Reading a minibinder against DNA topoisomerase 4 subunit A

Our target is DNA topoisomerase 4 subunit A from Pseudomonadota, possibly a single domain: MLASDRGYGFVTRFENLLGSKKAGKQVMNIEDDAHVLDPALVEDSARDRIVVATNSGHLLMFSVAELPELDNGGKGNKLIEIPKAKLGAGERVAGIAVVSEGKGEVNLFAGQRKLVLKWADLVEYGGNRATRGSLLPRGFQRVDRIEASA

Our starting binder has 67 residues: SRKSKGIYVNEKDFLKALRELKKLGYKITRKAITFAIAFLMYISDNGLSFSESNFLSFFKRIKHLLQ

A model of the two together, with the target as the first chain:
Amino acid sequence: MLASDRGYGFVTRFENLLGSKKAGKQVMNIEDDAHVLDPALVEDSARDRIVVATNSGHLLMFSVAELPELDNGGKGNKLIEIPKAKLGAGERVAGIAVVSEGKGEVNLFAGQRKLVLKWADLVEYGGNRATRGSLLPRGFQRVDRIEASA
Amino acid sequence: SRKSKGIYVNEKDFLKALRELKKLGYKITRKAITFAIAFLMYISDNGLSFSESNFLSFFKRIKHLLQ
Repeated sequence: MLASDRGYGFVTRFENLLGSKKAGKQVMNIEDDAHVLDPALVEDSARDRIVVATNSGHLLMFSVAELPELDNGGKGNKLIEIPKAKLGAGERVAGIAVVSEGKGEVNLFAGQRKLVLKWADLVEYGGNRATRGSLLPRGFQRVDRIEASA
Repeated sequence: SRKSKGIYVNEKDFLKALRELKKLGYKITRKAITFAIAFLMYISDNGLSFSESNFLSFFKRIKHLLQ
């Protein structure tokens, strides 16, 4: 799964990233002032969940099956809603993680602080793709990084 | 911004990234391939060249993808 910090992403097969062109293949198209996020490996597109966190502490979990599978790159679909005023103030997606249904865990980092969200916790952030997501607890309304831990 | 940019990955640099992972003792798994793609996208996004320094700096930051 590939995504940008403007909160757009898609699923693609690894084979589609290494086209035959000598100069390389365009694997994404993103806003000029956007940046790529660390990609996430999808093991089971039917059951896996994506967890998206913004740097302001909004977190959303939804089914990977809600994302398109693209062969030739592009912008993809909206992952999480960030209001225009918040984008202007610097809100961006801090990261994504892909986790297994029923047993997923995510680590979130804010400075020297770490928050572990287990599956039961993640369920409380479940929703539909492209919604705002819910605020994380006090102390994590600033997120630097997110990673799957299980 | 109203403008957009392309993120590019090429096979030569991909194979080079895999060789660097093998030097570090990693088997070429789906996770290793994901890491190699992550690095290539990172240097494309940031206008960086493929160097051992850039690779090792990136590796230290996101080696959790290999676990």

The binder's strand pairs with the target's K25 to I30, while its helices face hydrophobic target residues such as F14, L17 and P39, and the acidic D38. All structures and binding effects here are computed, and only experiments could confirm them.

Would swapping the starting binder for the K5→S/I7→M/I33→Q variant improve our hit? No, it is a large predicted setback. Originally, binder K5 and I7 pair with the target strand, I7 nestles against target V27, M28, I30 and V36, and I33 meets target F14. The variant cannot be placed reliably. Disturbed hydrophobic packing is plausible, but we cannot blame any single mutation.

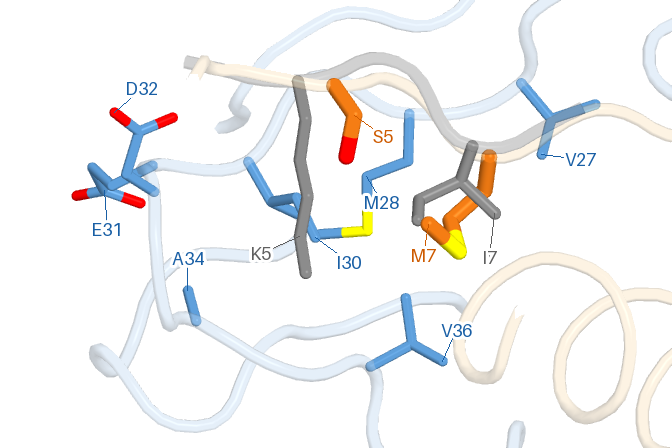
I7→M and K5→S near target V27, M28, I30 and D32, with old side chains gray, new ones orange and target residues blue. The close-ups each come from a single predicted structure, whose polar contacts are dashed; some don't hold up in repeat predictions, and the text doesn't count them.

Would K5→A/G6→V/F58→K be a step backward? No, in the model it is more like standing still. A5 keeps the backbone bond to target I30 but gives up D32 and A34, and binder K3 and S4 lose hydrogen bonds. Perhaps V6 resting on target Q26 and K58 forming a salt bridge with target D38 compensate.

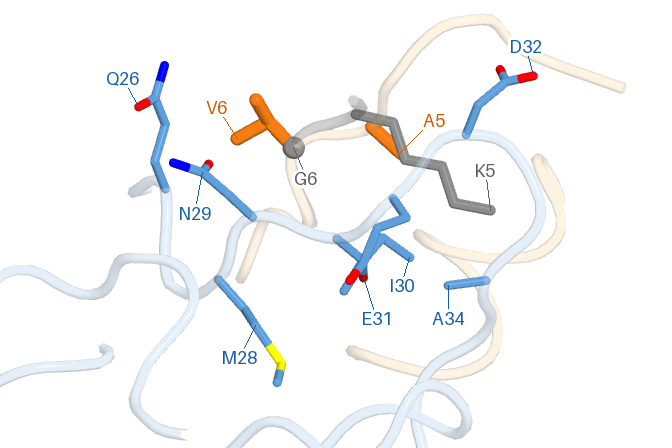
K5→A and G6→V beside target Q26, I30 and D32.

Could you tell me whether I33→K/M41→R binds more tightly or more loosely than the incumbent, our best design so far? Far more loosely, by prediction, with no dependable bound arrangement. Binder I33 normally touches target F14, and M41 sits among target L2, M28 and V36. Burying charge there is probably costly, though either mutation could be responsible.

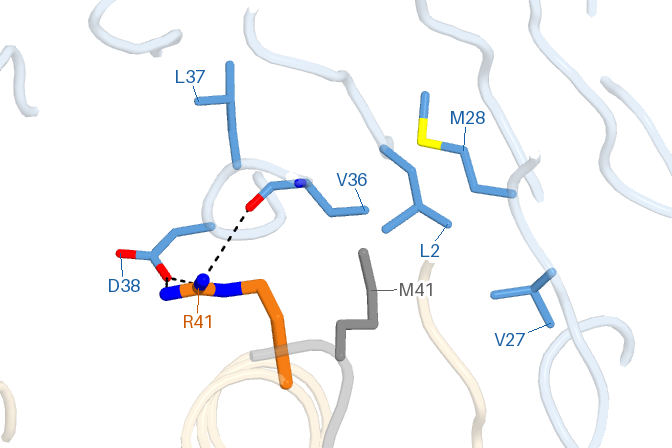
M41→R among target L2, M28 and V36.

What does R30→L/I37→L do to affinity? Nothing discernible in the prediction. L30 meets target L41 as arginine does, while L37 keeps target L17 but loses target F14. This surface seems to tolerate some reshaping of its hydrophobic partners.

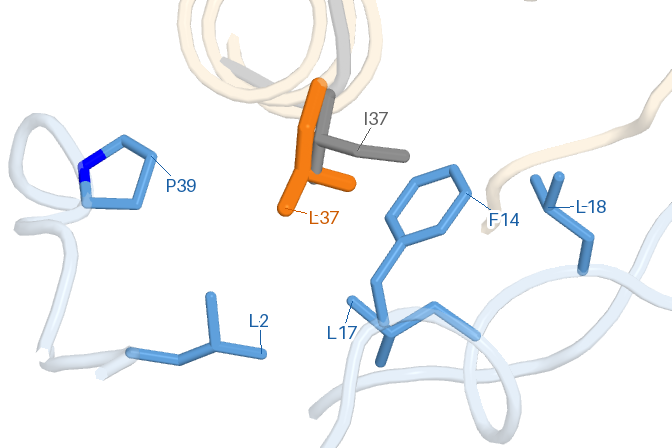
I37→L near target F14 and L17.

What is your call on S1→L/R61→A: keep, cut or indifferent? Indifferent; computed binding is flat. S1 only grazes target D33, and R61 target D38. Neither replacement holds a lasting contact, so there seems little to lose.

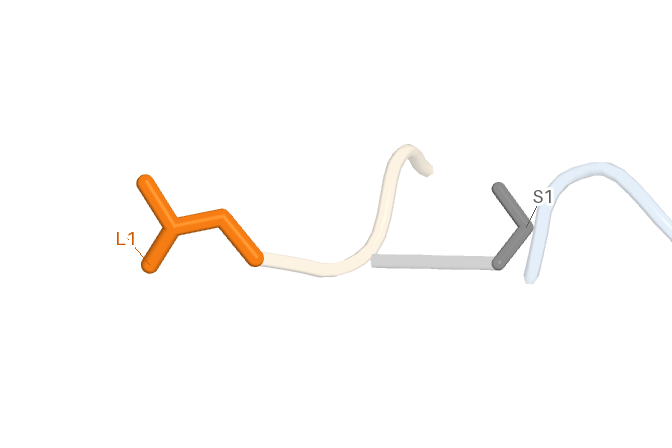
S1→L, with the old binder overlaid on the new pose and no target residue near enough to draw.

Does N10→Q/K31→T reduce affinity? No, predicted affinity seems steady. The longer Q10 settles against target A23 and G24, which asparagine only brushes, and T31 remains at the fringe of target L41. Binder K5 loses a hydrogen bond to target D32, possibly offsetting the added packing.

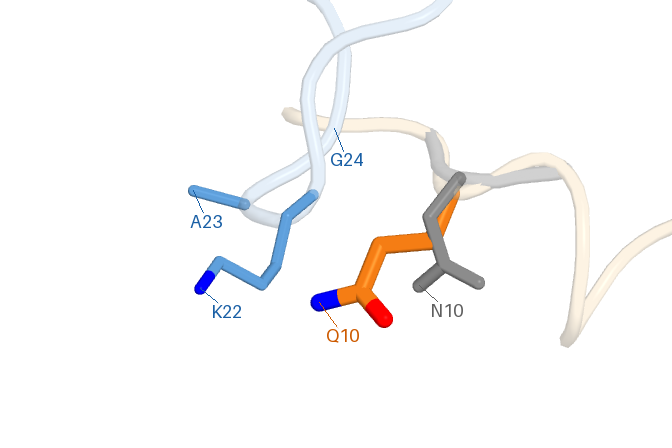
N10→Q beside target K22, A23 and G24.

Would trading the incumbent for S4→M/K5→W improve matters? No, the model sees a setback. M4 exchanges serine's hydrogen bond to target N29 for packing on N29, I30, E31 and K75. W5 keeps its backbone bond to target I30 but loses packing there, along with lysine's bonds to the D32 and A34 backbone. Added bulk apparently fails to replace those polar contacts.

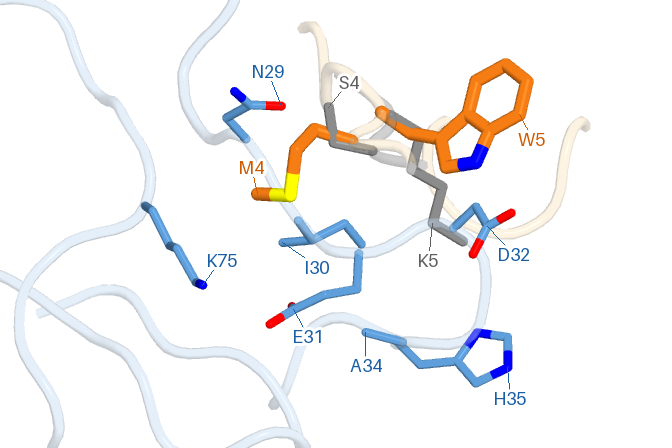
S4→M and K5→W near target N29, I30, D32 and K75.

Is K3→I/K31→L/L65→N a step backward? No, predicted binding stands still. I3 retains the backbone bond to target D32 without lysine's packing, L31 moves closer to target L41, and position 65 stays marginal. Binder H64 gains hydrogen bonds to target R145 and E147, yet the new contacts bring no evident benefit.

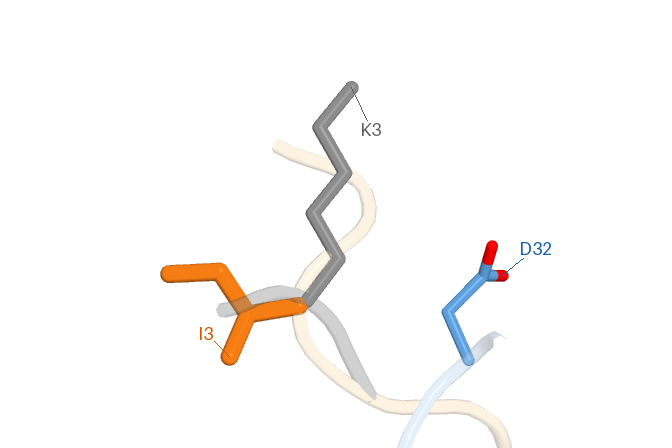
K3→I beside target D32.

Does M41→Y/N46→R hold the target more tightly or more loosely? Much more loosely, the model says. Y41 keeps target L2 and reaches V27, but abandons M28 and V36; R46 leans on target H35, which asparagine hardly reaches. A rigid aromatic ring may fit poorly where methionine can bend.

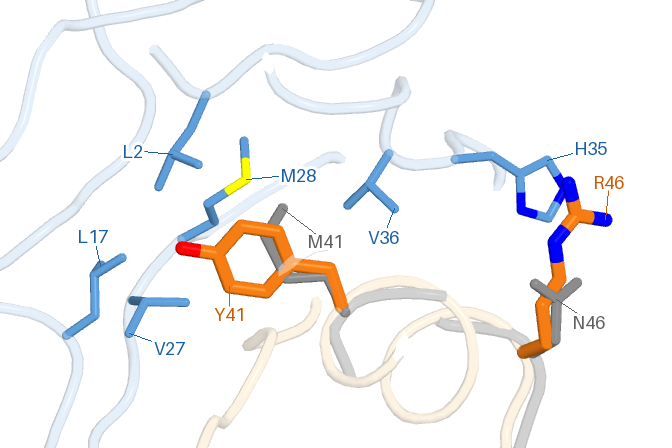
M41→Y and N46→R near target L2, V27, M28, H35 and V36.

How does Y8→D/I33→H affect affinity? There is no discernible computed effect. D8 still touches target Q26 but loses tyrosine's hydrogen bond to it and the packing on target K25. H33 preserves the contact with target F14, so position 33 evidently accepts some polarity.

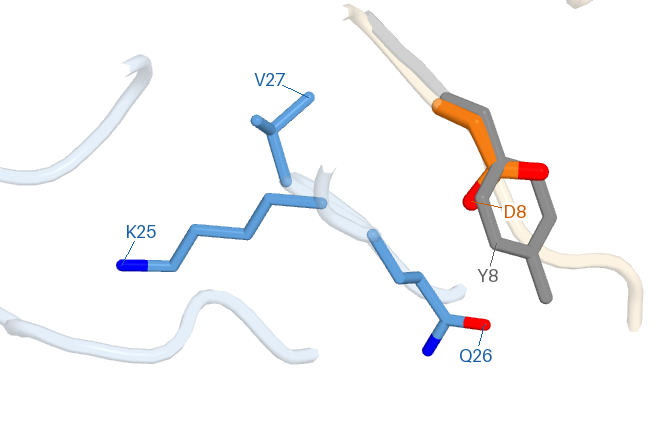
Y8→D beside target K25 and Q26.

Keep, cut or indifferent for Y8→F/R30→V? Indifferent; modelled binding is level. F8 covers target K25 and Q26 as tyrosine does, minus the hydrogen bond, and V30 still meets target L41. Neither the hydroxyl nor the arginine looks essential, and the starting design remains the incumbent.

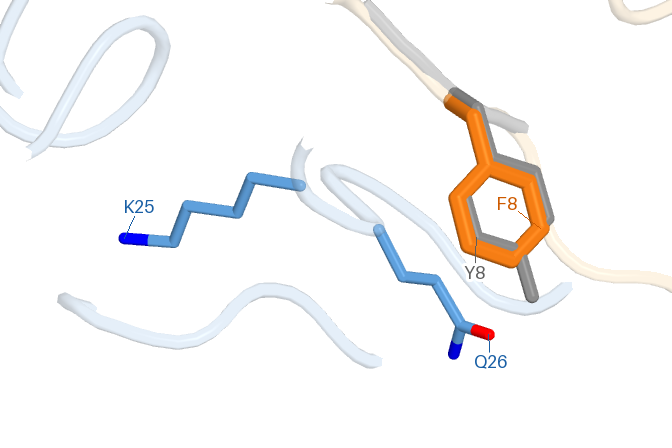
Y8→F beside target K25 and Q26.

Does K3→L/E20→D/N46→R reduce affinity? No, predicted affinity seems to increase, and this variant becomes the incumbent. L3 keeps the backbone bond to target D32 while shedding lysine's packing, position 20 has no lasting contact either way, and R46 lies against target H35. Arginine's reach may help, but its contribution is not isolated. Its presence here does point to M41→Y as the earlier problem.

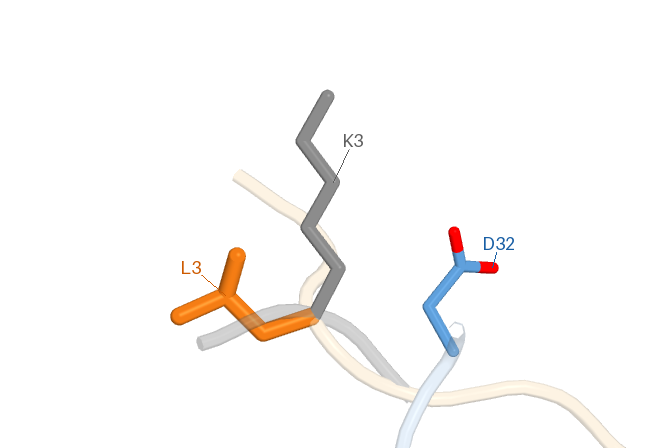
K3→L beside target D32.

Would adding G6→P/L65→M to the incumbent improve our hit? Yes, it is a predicted improvement, and both mutations carry forward. P6 presses on target Q26, which glycine only skims, while M65 comes just within reach of target D38 and P39. Binder K5 gains a backbone hydrogen bond to target N29, although L3, Y8 and R30 lose polar links to target D32, Q26 and E43, respectively. Proline may steady the backbone in its bound shape, but we cannot separate the two mutations.

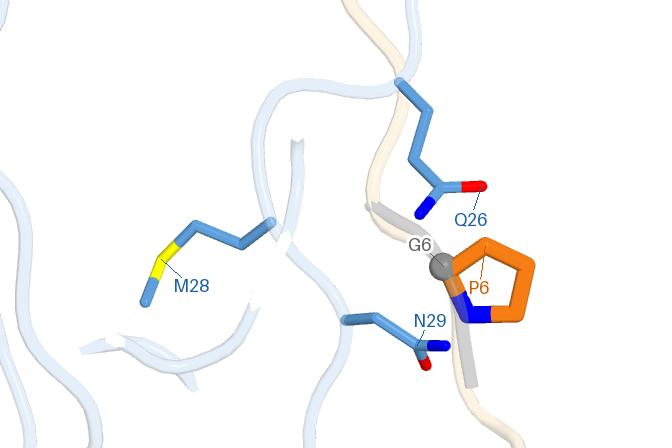
G6→P near target Q26, M28 and N29.

Would F14→L/R30→E set this binder back? No, it stays about level in the model. The smaller L14 keeps target L18 but loses target F14, while E30 touches both target F14 and L41. One contact may substitute for the other, and even reversing the charge at position 30 is tolerated here.

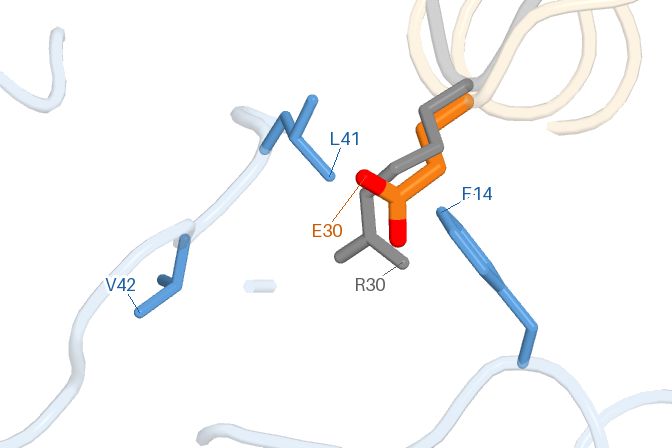
R30→E near target F14, L41 and V42.

Would you say T34→V/I62→K binds more tightly or more loosely than the incumbent? More tightly, by prediction, so we keep both. Valine replaces threonine's hydroxyl with a methyl group and adds target L41 to the P39 contact. K62 preserves isoleucine's packing on target D38 and adds a salt bridge, as binder R61 loses its own to that residue. Binder M65 also settles onto D38, and H64 shifts from target E147 to R145. Both mutations suit their surroundings, and either could supply the gain.

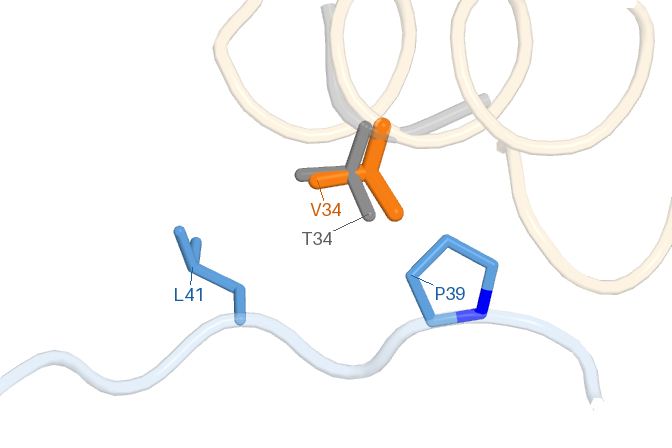
T34→V beside target P39 and L41.

What effect does M41→L/D45→Q have on affinity? Predicted affinity decreases. Branched L41 in the binder keeps target V36 and picks up P39, but loses L2 and M28. Q45 still bonds to the target V36 backbone but lacks aspartate's hydrogen bond to target H35, and binder R46 leaves H35 too. Either the poorer hydrophobic fit or the lost polar contact could account for this.

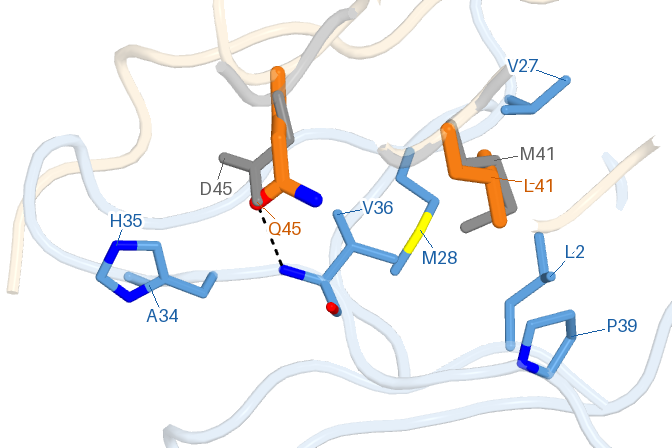
M41→L and D45→Q near target L2, M28, H35 and V36.

And your call on K5→Y/R30→Q: keep, cut or indifferent? Cut; computed binding worsens. Y5 holds on to target I30 but loses the hydrogen bonds to N29 and A34 and the packing on D32, while binder R2 and L3 also lose contacts. Q30 keeps target L41 without the salt bridge to target E43. Since position 30 tolerates other replacements, tyrosine is the likelier cause.

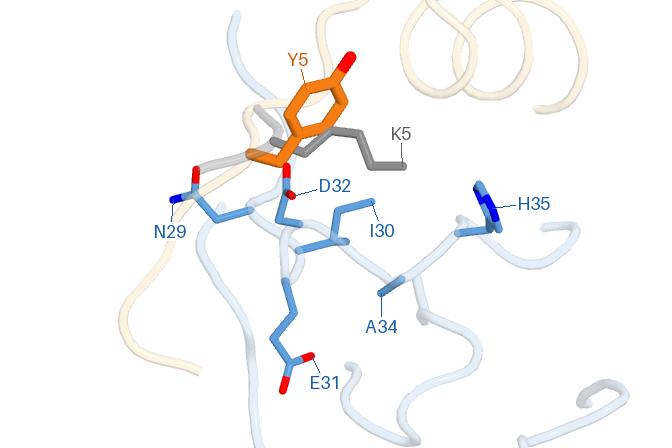
K5→Y near target N29, I30, D32 and A34.

The best design therefore carries K3→L/G6→P/E20→D/T34→V/N46→R/I62→K/L65→M and is predicted to bind far better than the start: SRLSKPIYVNEKDFLKALRDLKKLGYKITRKAIVFAIAFLMYISDRGLSFSESNFLSFFKRKKHMLQ

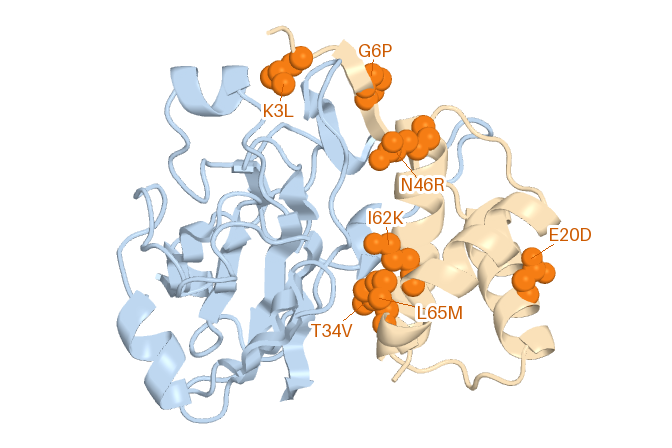
The final complex, with the target pale blue, the binder pale orange and side chains that differ from the start as orange spheres.

What, then, does this target want? The predictions favor a binder strand paired with target K25 to I30, carrying hydrophobic I7 and V9, with P6 against target Q26. Lysine suits binder position 5; alanine is tolerated in one combination, whereas both variants with an aromatic residue there fare worse.

On the helices, the predictions favor flexible, nonpolar M41 against target L2, M28 and V36, with V34 and I37 covering neighboring hydrophobic surface. Around that patch, the best design places D45 and R46 at target H35 and positively charged K62 at target D38. Binder positions 8 and 30 are forgiving. Avoid charged, aromatic or branched replacements at binder position 41, and be cautious with I7 and D45, remembering that all these preferences are inferred from mutations made in combination.